Mutational analysis of a nanobody against a DUF3343 domain-containing protein

The target was a DUF3343 domain-containing protein from Eubacteriales.

Target sequence: MERTEFYVISFENTHSAMEAQKILRPRYSITVIPTLREVSQSCGISVMLPPMDQQEAITAANSLGMEKGMFQLYFAKGDKNHRQVEAIQI

Starting nanobody (the binder), numbered sequentially along the chain: QVQLVESGGGLVRTGGSLRLSCAASGSISGPHYTKWYRQAPGLQREWIATIFNDGKVLYASSVEGRFTGSRENEETVYLYLNNLEPEDTAVYYCEVVFFADQRSYWGQGTQVTVSS

A model of the two together, with the target as the first chain:
């Protein structure tokens, strides 16, 4: 993974992750990645968003139309050795 | 190489409306989406809307319900600004972002000024 700053959406279960991909792929250039080690207790796959500002990422995540407990938005910063991950209130 | 031109800005009184346009100077080919931003004096540039190829629009909460985006064709989008307030005073910019490589192109901006 080449990017050192990105927004990523993690999910409660695989169904939600697959549904999110169906919604987002036609609109954004997303990348499916393994859920970051720093993220606790979610489905093993996550969706990395293309570069964007925080408000835009929040809006994109909310456009999924899912219950709030089914997904969470994070901001990841740093390389694989020094990564910091922050949950973003949506 | 794509060059974008925003237009339609101007001076308008509180409560007024404007239509902004973002037009490419040449053909755009390939999947892309168009974003609108604004920047008020002394503030950071703020994302306000994204218009997708299929015409769906997402809005920042600060403008939702008042601004409406639409796509005319591959080269031109509009942003309708309604119920304008002095706080909407800013330079408005468009950006086109291509799916494949995330390359982006920016316009030079159009000034919107809302008077009391």
């Amino acid at each position: 993974m080449e990017r050192t700053e990105f927004y990523v959406i993690s999910f409660e279960n695989t169904h939600s992750a697959m549904e999110a991909q169906k919604i987002l792929r036609p609109r954004y250039s997303i990348t499916v990645i393994p859920t970051l080690r720093e993220v606790s207790q979610s489905c093993g796959i996550s969706v990395m968003l293309p570069p964007m500002d925080q408000q835009e990422a929040i809006t994109a995540a909310n456009s999924l139309g899912m219950e709030k407990g089914m997904f969470q938005l994070y901001f990841a910063k740093g390389d694989k050795n020094h990564r910091q991950v922050e949950a973003i209130q949506i | 190489q794509v060059q974008l031109v925003e237009s339609g800005g101007g001076l308008v009184r509180t409560g007024g409306s404007l239509r902004l346009s973002c037009a490419a100077s040449g053909s755009i080919s390939g999947p892309h989406y168009t974003k609108w931003y604004r920047q008020a004096p002394g503030l950071q540039r703020e994302w306000i809307a994204t218009i997708f190829n299929d015409g769906k629009v997402l809005y920042a909460s600060s403008v939702e319900g008042r601004f409406t985006g639409s796509r005319e064709n591959e080269e031109t989008v509009y942003l309708y600004l309604n119920n304008l307030e002095p706080e909407d005073t800013a330079v408005y910019y468009c950006e086109v972002v291509f799916f494949a490589d995330q390359r982006s192109y920016w316009g030079q901006g159009t000034q919107v000024t809302v008077s009391s």

All structures and binding effects described here were inferred by computation, not observed experimentally.

1. The first mutant combined F52→Y and K56→G in CDR2 with F99→A in CDR3. In the starting binder, F52 lay against target R27 and Y28, K56 against R27, and F99 along P26 to S29, with a backbone hydrogen bond to S29. The mutations left the predicted hold on the target looser, and the starting design remained the incumbent. Y52 added a hydrogen bond to target Y28, but G56 and A99 hardly reached the target, and binder T50 lost its hydrogen bond to target E56. Removing two large side chains probably cost more than the new bond returned.

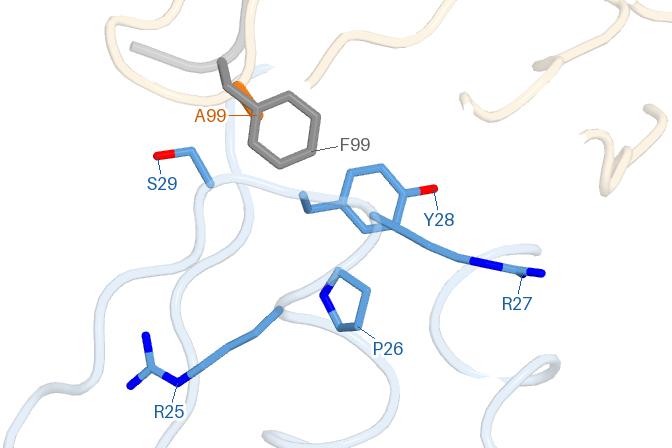
F99→A beside target R25 to S29, with the old side chain in gray, the new one in orange and target residues in blue. In every panel, a dashed line is a polar contact in that particular model; only those that persist from model to model count as bonds in the text.

2. F99→M alone replaced the ring that had covered target P26 to S29. The computed effect on binding was favorable, and this mutant became the incumbent. M99 packed against only target R27 and Y28 but kept the backbone bond to S29. Binder Q102 gained contact with target S29, while T50 lost its bond to target E56. A flexible hydrophobic chain may have fitted this patch better than a rigid ring.

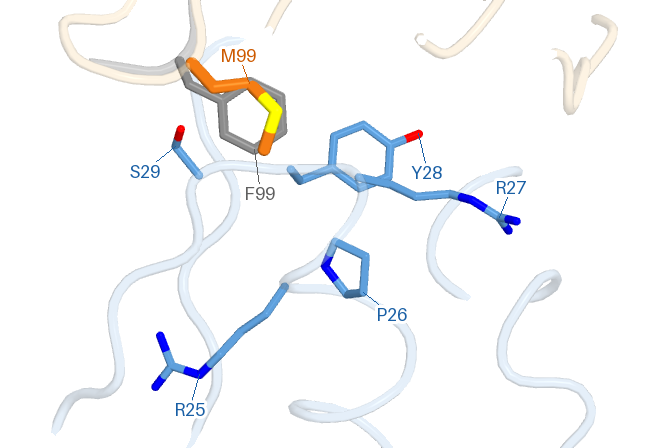
F99→M beside target R25 to S29.

3. K35→D in CDR1 was paired with F52→G. K35 had formed a salt bridge with target E56, and F52 had covered target R27 and Y28. Checked in silico, the pair looked like a major downgrade, and no reliable bound arrangement emerged. An aspartate would be expected to repel target E56, and glycine offered nothing in place of the ring, so either could have been responsible.

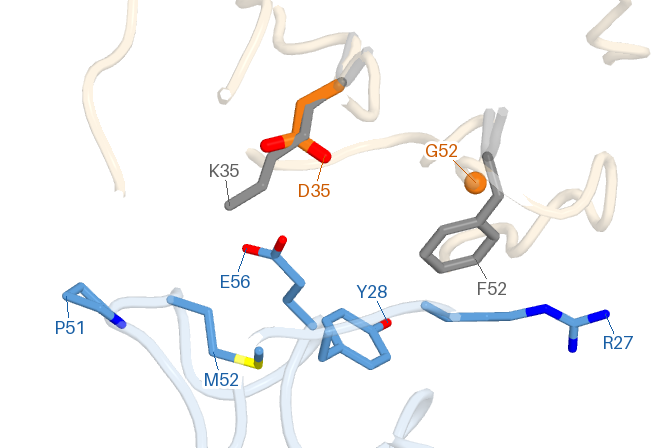
K35→D and F52→G, overlaid on the incumbent's pose, with target R27, Y28, P51, M52 and E56.

4. M99→P altered the CDR3 residue that rested on target R27 and Y28. With proline there, engagement of the target was predicted to be severely impaired. P99 kept the backbone bond to target S29 but packed against that residue alone, and binder Q102 lost its packing there. Proline was probably too short to cover target R27 and Y28, and may also have constrained the loop unfavorably.

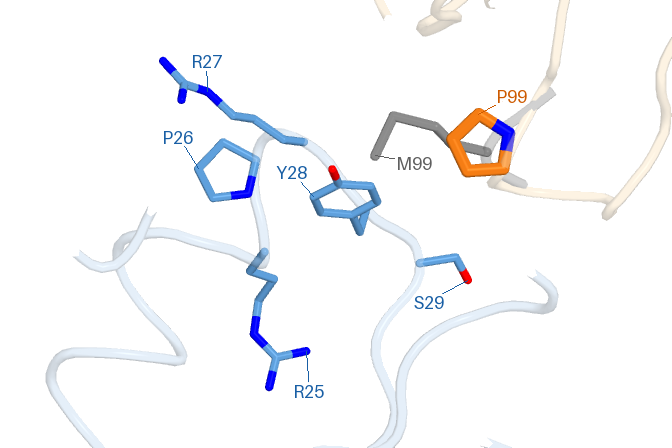
M99→P beside target R25 to S29.

5. L58→G removed a CDR2 side chain that lay against T59 and S63 on a target helix. It left the modelled grip far looser than the incumbent's. G58 made no lasting contact with the target, suggesting that the leucine's nonpolar bulk was an important support on this helix.

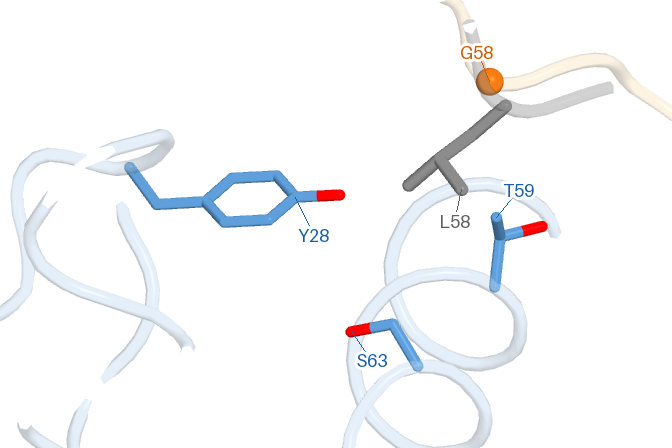
L58→G with target Y28, T59 and S63.

6. This mutant carried Y33→F in CDR1, D54→S in CDR2 and M99→I. Y33 had only grazed target R27, Y28 and P50, D54 had formed a salt bridge with target R27, and M99 had covered target R27 and Y28. The predicted effect was strongly unfavorable, and the binder could not be placed with confidence. Loss of the charge pairing was a plausible cause, although the missing tyrosine hydroxyl or the branched isoleucine could also have contributed.

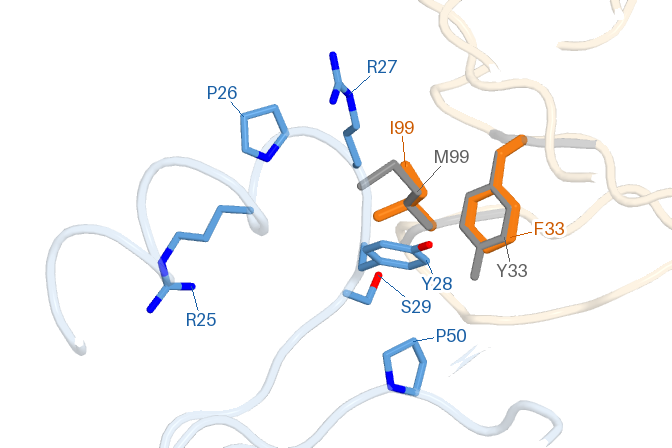
M99→I and Y33→F, overlaid on the incumbent's pose, with target R25 to S29 and P50.

7. K56→G was combined with A100→P in CDR3. K56 had leaned on target R27, whereas A100 had no persistent contact. In silico this looked like an upgrade, and both mutations entered the incumbent. G56 only brushed target R27, the backbone bond to target S29 passed from M99 to P100, and Q102 gained packing against target P50. Proline may have steadied the loop while leaving M99 to do the packing, and glycine removed a positive charge beside an arginine, but their contributions were not separated.

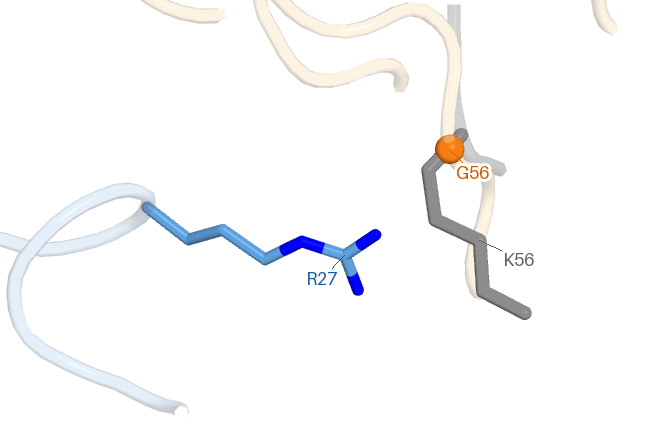
K56→G beside target R27.

8. F52→Q and D54→W changed the ring lying on target R27 and Y28 and the carboxylate paired with R27. A binder taking on both was expected to engage the target far less well. No dependable complex was obtained, plausibly because target R27 lost both its aromatic cover and its countercharge, with a bulky tryptophan to accommodate as well.

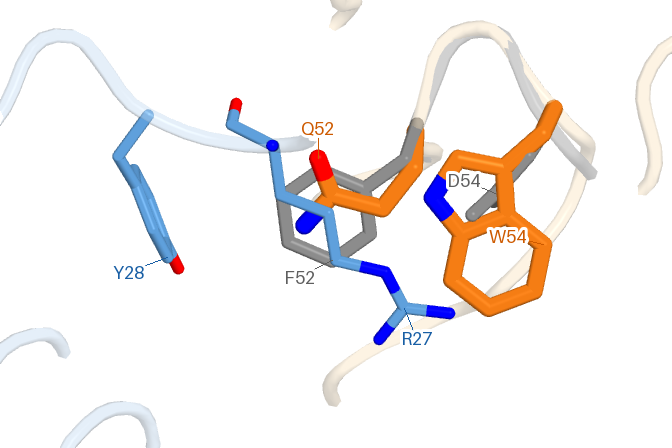
F52→Q and D54→W, overlaid on the incumbent's pose, with target R27 and Y28.

9. K35→I and L58→N replaced, respectively, the salt-bridge partner of target E56 and the leucine on target T59 and S63. They left the predicted hold much weaker, and the binding geometry was unresolved. Isoleucine could not pair with a carboxylate and asparagine was a polar substitute for leucine, so two attachments to the same helix were probably weakened together.

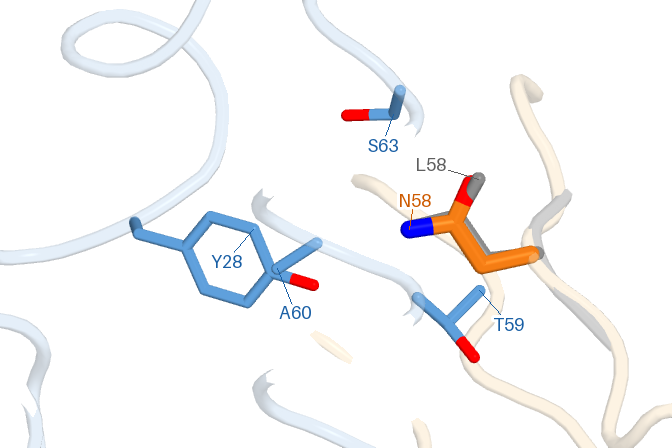
L58→N, overlaid on the incumbent's pose, with target Y28, T59, A60 and S63.

10. Y33→H and G56→E accompanied the reversion P100→A. In the incumbent, Y33 lay against target Y28, G56 skimmed target R27, and P100 made the backbone bond to target S29. The computed effect was markedly unfavorable. Binder E56 packed against target R27, but H33 left Y28, A100 made no steady contact, and Q102 lost a hydrogen bond to target S29 and its packing on P50. The losses in CDR1 and CDR3 apparently outweighed any benefit from an extra acid near the arginine.

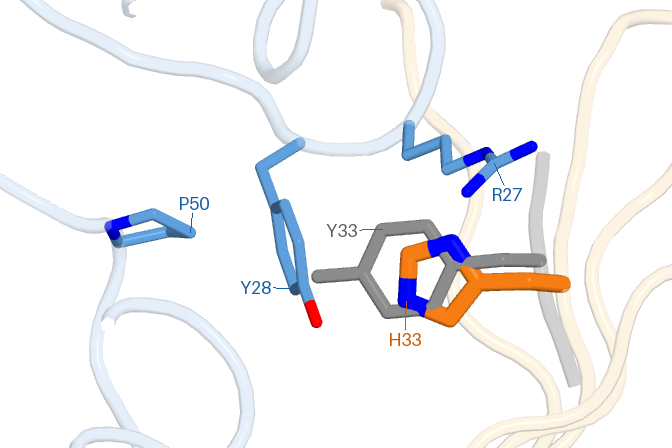
Y33→H with target R27, Y28 and P50.

11. F52→A was paired with Y59→R, also in CDR2. F52 had covered target R27 and Y28, while binder Y59 scarcely met target T59. On computational testing, the pair looked like a substantial downgrade. A52 retained only target R27, and R59 stayed peripheral. Binder N53 gained contacts with target P26 and R27, and T50 bonded to target E56, but L58 lost target S63 and Q102 its bond to target S29. The new contacts seemingly could not replace the ring's packing against target Y28, although an effect of R59 was not excluded.

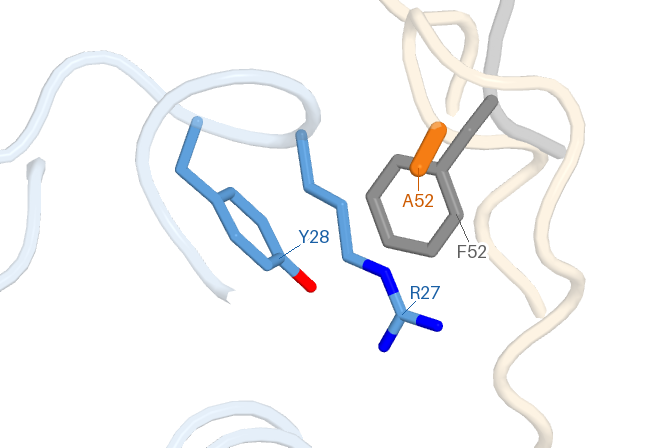
F52→A beside target R27 and Y28.

12. L58→M exchanged the leucine on target T59 and S63 for a longer, unbranched side chain. With this mutation, engagement was predicted to be impaired. M58 kept target T59 and traded S63 for A60, and binder T50 regained its bond to target E56. The penalty was smaller than with glycine, suggesting that hydrophobic bulk helped but that leucine's shape suited the helix better.

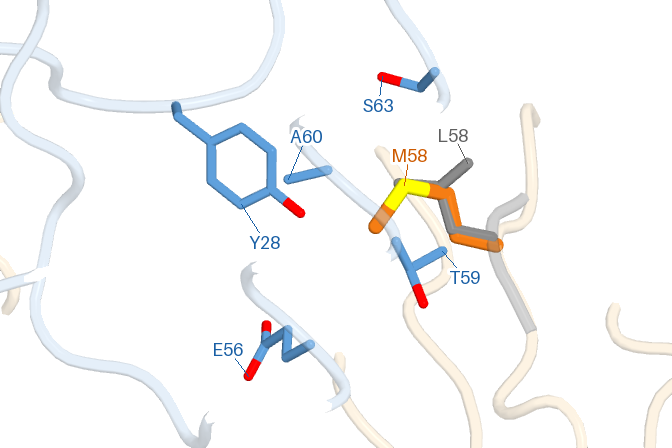
L58→M with target Y28, E56, T59, A60 and S63.

13. K35→Y, T50→A and D54→E were introduced together. K35 and D54 had formed salt bridges with target E56 and R27, respectively, and T50 in CDR2 lay at the fringe of target E56. The modelled hold became far looser, with no trustworthy placement of the binder. Losing the positive charge at position 35 was one likely cause, but alanine also removed a potential hydrogen bond, and the longer glutamate may have misplaced its charge.

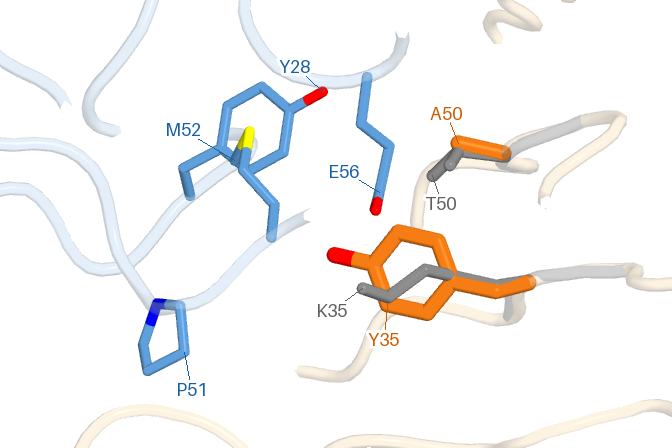
K35→Y and T50→A, overlaid on the incumbent's pose, with target Y28, P51, M52 and E56.

14. L58→V and Y59→H altered neighboring binder residues, the first packed against target T59 and S63 and the second only glancing off target T59. Their predicted effect was highly unfavorable. V58 reached only target T59, and H59 remained marginal. Farther away, Y33 lost its packing on target Y28 and P100 its bond to target S29. The shorter valine may have let the binder shift, though its effect was not isolated.

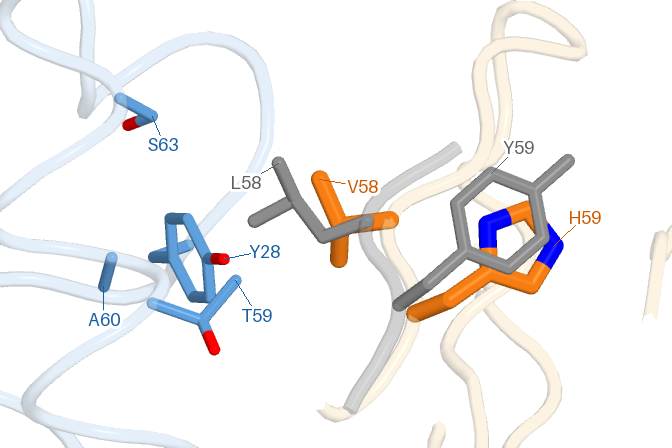
L58→V and Y59→H with target Y28, T59, A60 and S63.

15. K35→R was combined with Q102→T and R103→K in CDR3. K35 had paired with target E56, Q102 had bonded to target S29 and rested on P50 and P51, and R103 had no stable contact. Evaluated in silico, the set looked like an upgrade, and all three mutations joined the incumbent. R35 preserved the salt bridge, packed against target M52 and hydrogen-bonded to the backbone of target P51. T102 kept only target P51, and K103 stayed off the interface. Binder T50 bonded to target E56, and L58 exchanged target S63 for Y28 and A60. Arginine's longer reach and additional hydrogen-bond donors offered a plausible explanation, but it was not tested alone.

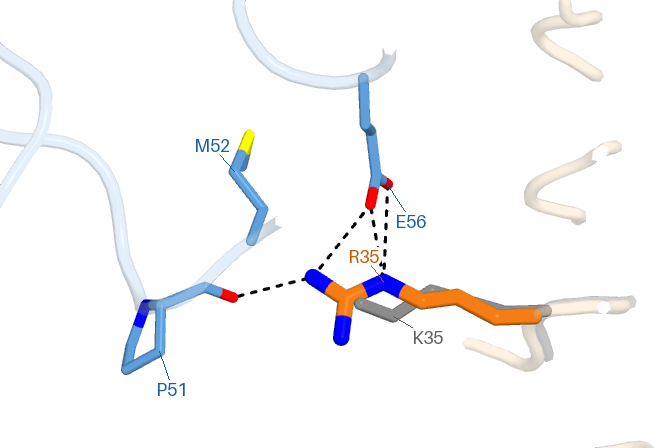
K35→R with target P51, M52 and E56.

16. R35→H replaced the arginine that spanned target P51, M52 and E56. With histidine there, engagement was expected to be greatly impaired, and no convincing bound pose was found. Being shorter and mostly uncharged at neutral pH, histidine probably could neither sustain the salt bridge nor reach the target backbone.

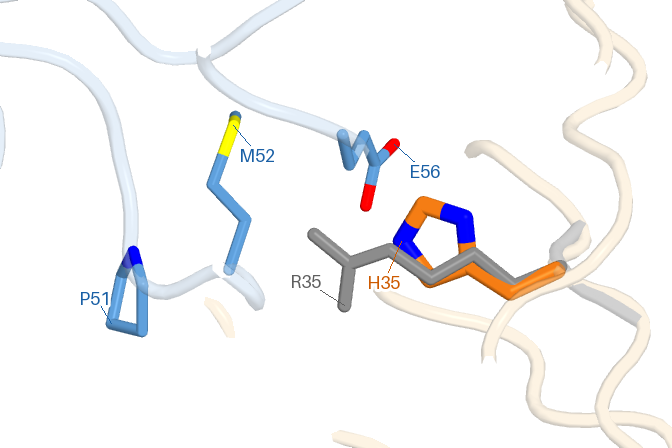
R35→H, overlaid on the incumbent's pose, with target P51, M52 and E56.

17. T102→V swapped a hydroxyl for a methyl group on the residue resting against target P51. It left the predicted hold much looser than the incumbent's. V102 lost that packing and merely grazed target S29. The position may have preferred a polar side chain, but the contacts did not fully explain so large an effect.

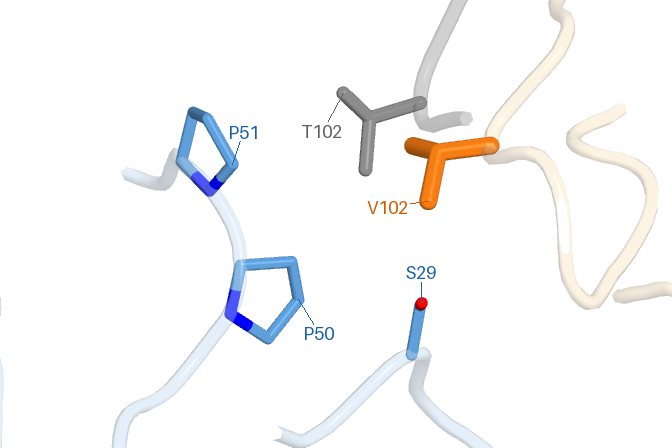
T102→V with target S29, P50 and P51.

The best design overall was mutant 15, which carried K35→R, K56→G, F99→M, A100→P, Q102→T and R103→K. It was predicted to bind far better than the starting nanobody, and its interface was modelled with confidence.

Final sequence: QVQLVESGGGLVRTGGSLRLSCAASGSISGPHYTRWYRQAPGLQREWIATIFNDGGVLYASSVEGRFTGSRENEETVYLYLNNLEPEDTAVYYCEVVFMPDTKSYWGQGTQVTVSS

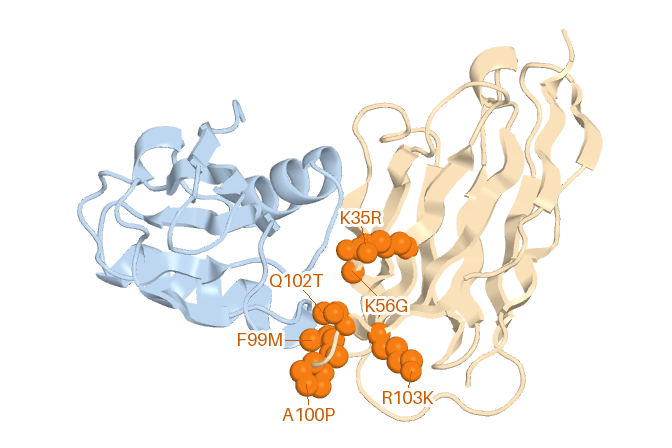
The whole final complex, with the target in pale blue, the binder in pale orange and side chains that differ from the start as orange spheres.

At the target helix bearing E56, the predictions favored a long, positively charged side chain at binder position 35, arginine in the best design, with T50 bonding to the same glutamate. They preferred leucine at 58, against target T59 and A60. Framework W47, never varied, lay on target D53, Q55, E56 and T59.

Around target R27 and Y28, they favored aromatic residues at binder positions 33 and 52, aspartate at 54 and methionine at 99, although only the last was tested singly. Glycine at 56 and proline at 100, the latter bonded through the backbone to target S29, were favored as a pair, and threonine was preferred to valine at 102 beside target P51. The predictions argued against removing the charge at 35, shortening 58 or 99, or making 102 nonpolar, and, from combined mutations only, against losing the ring at 52 or the acid at 54.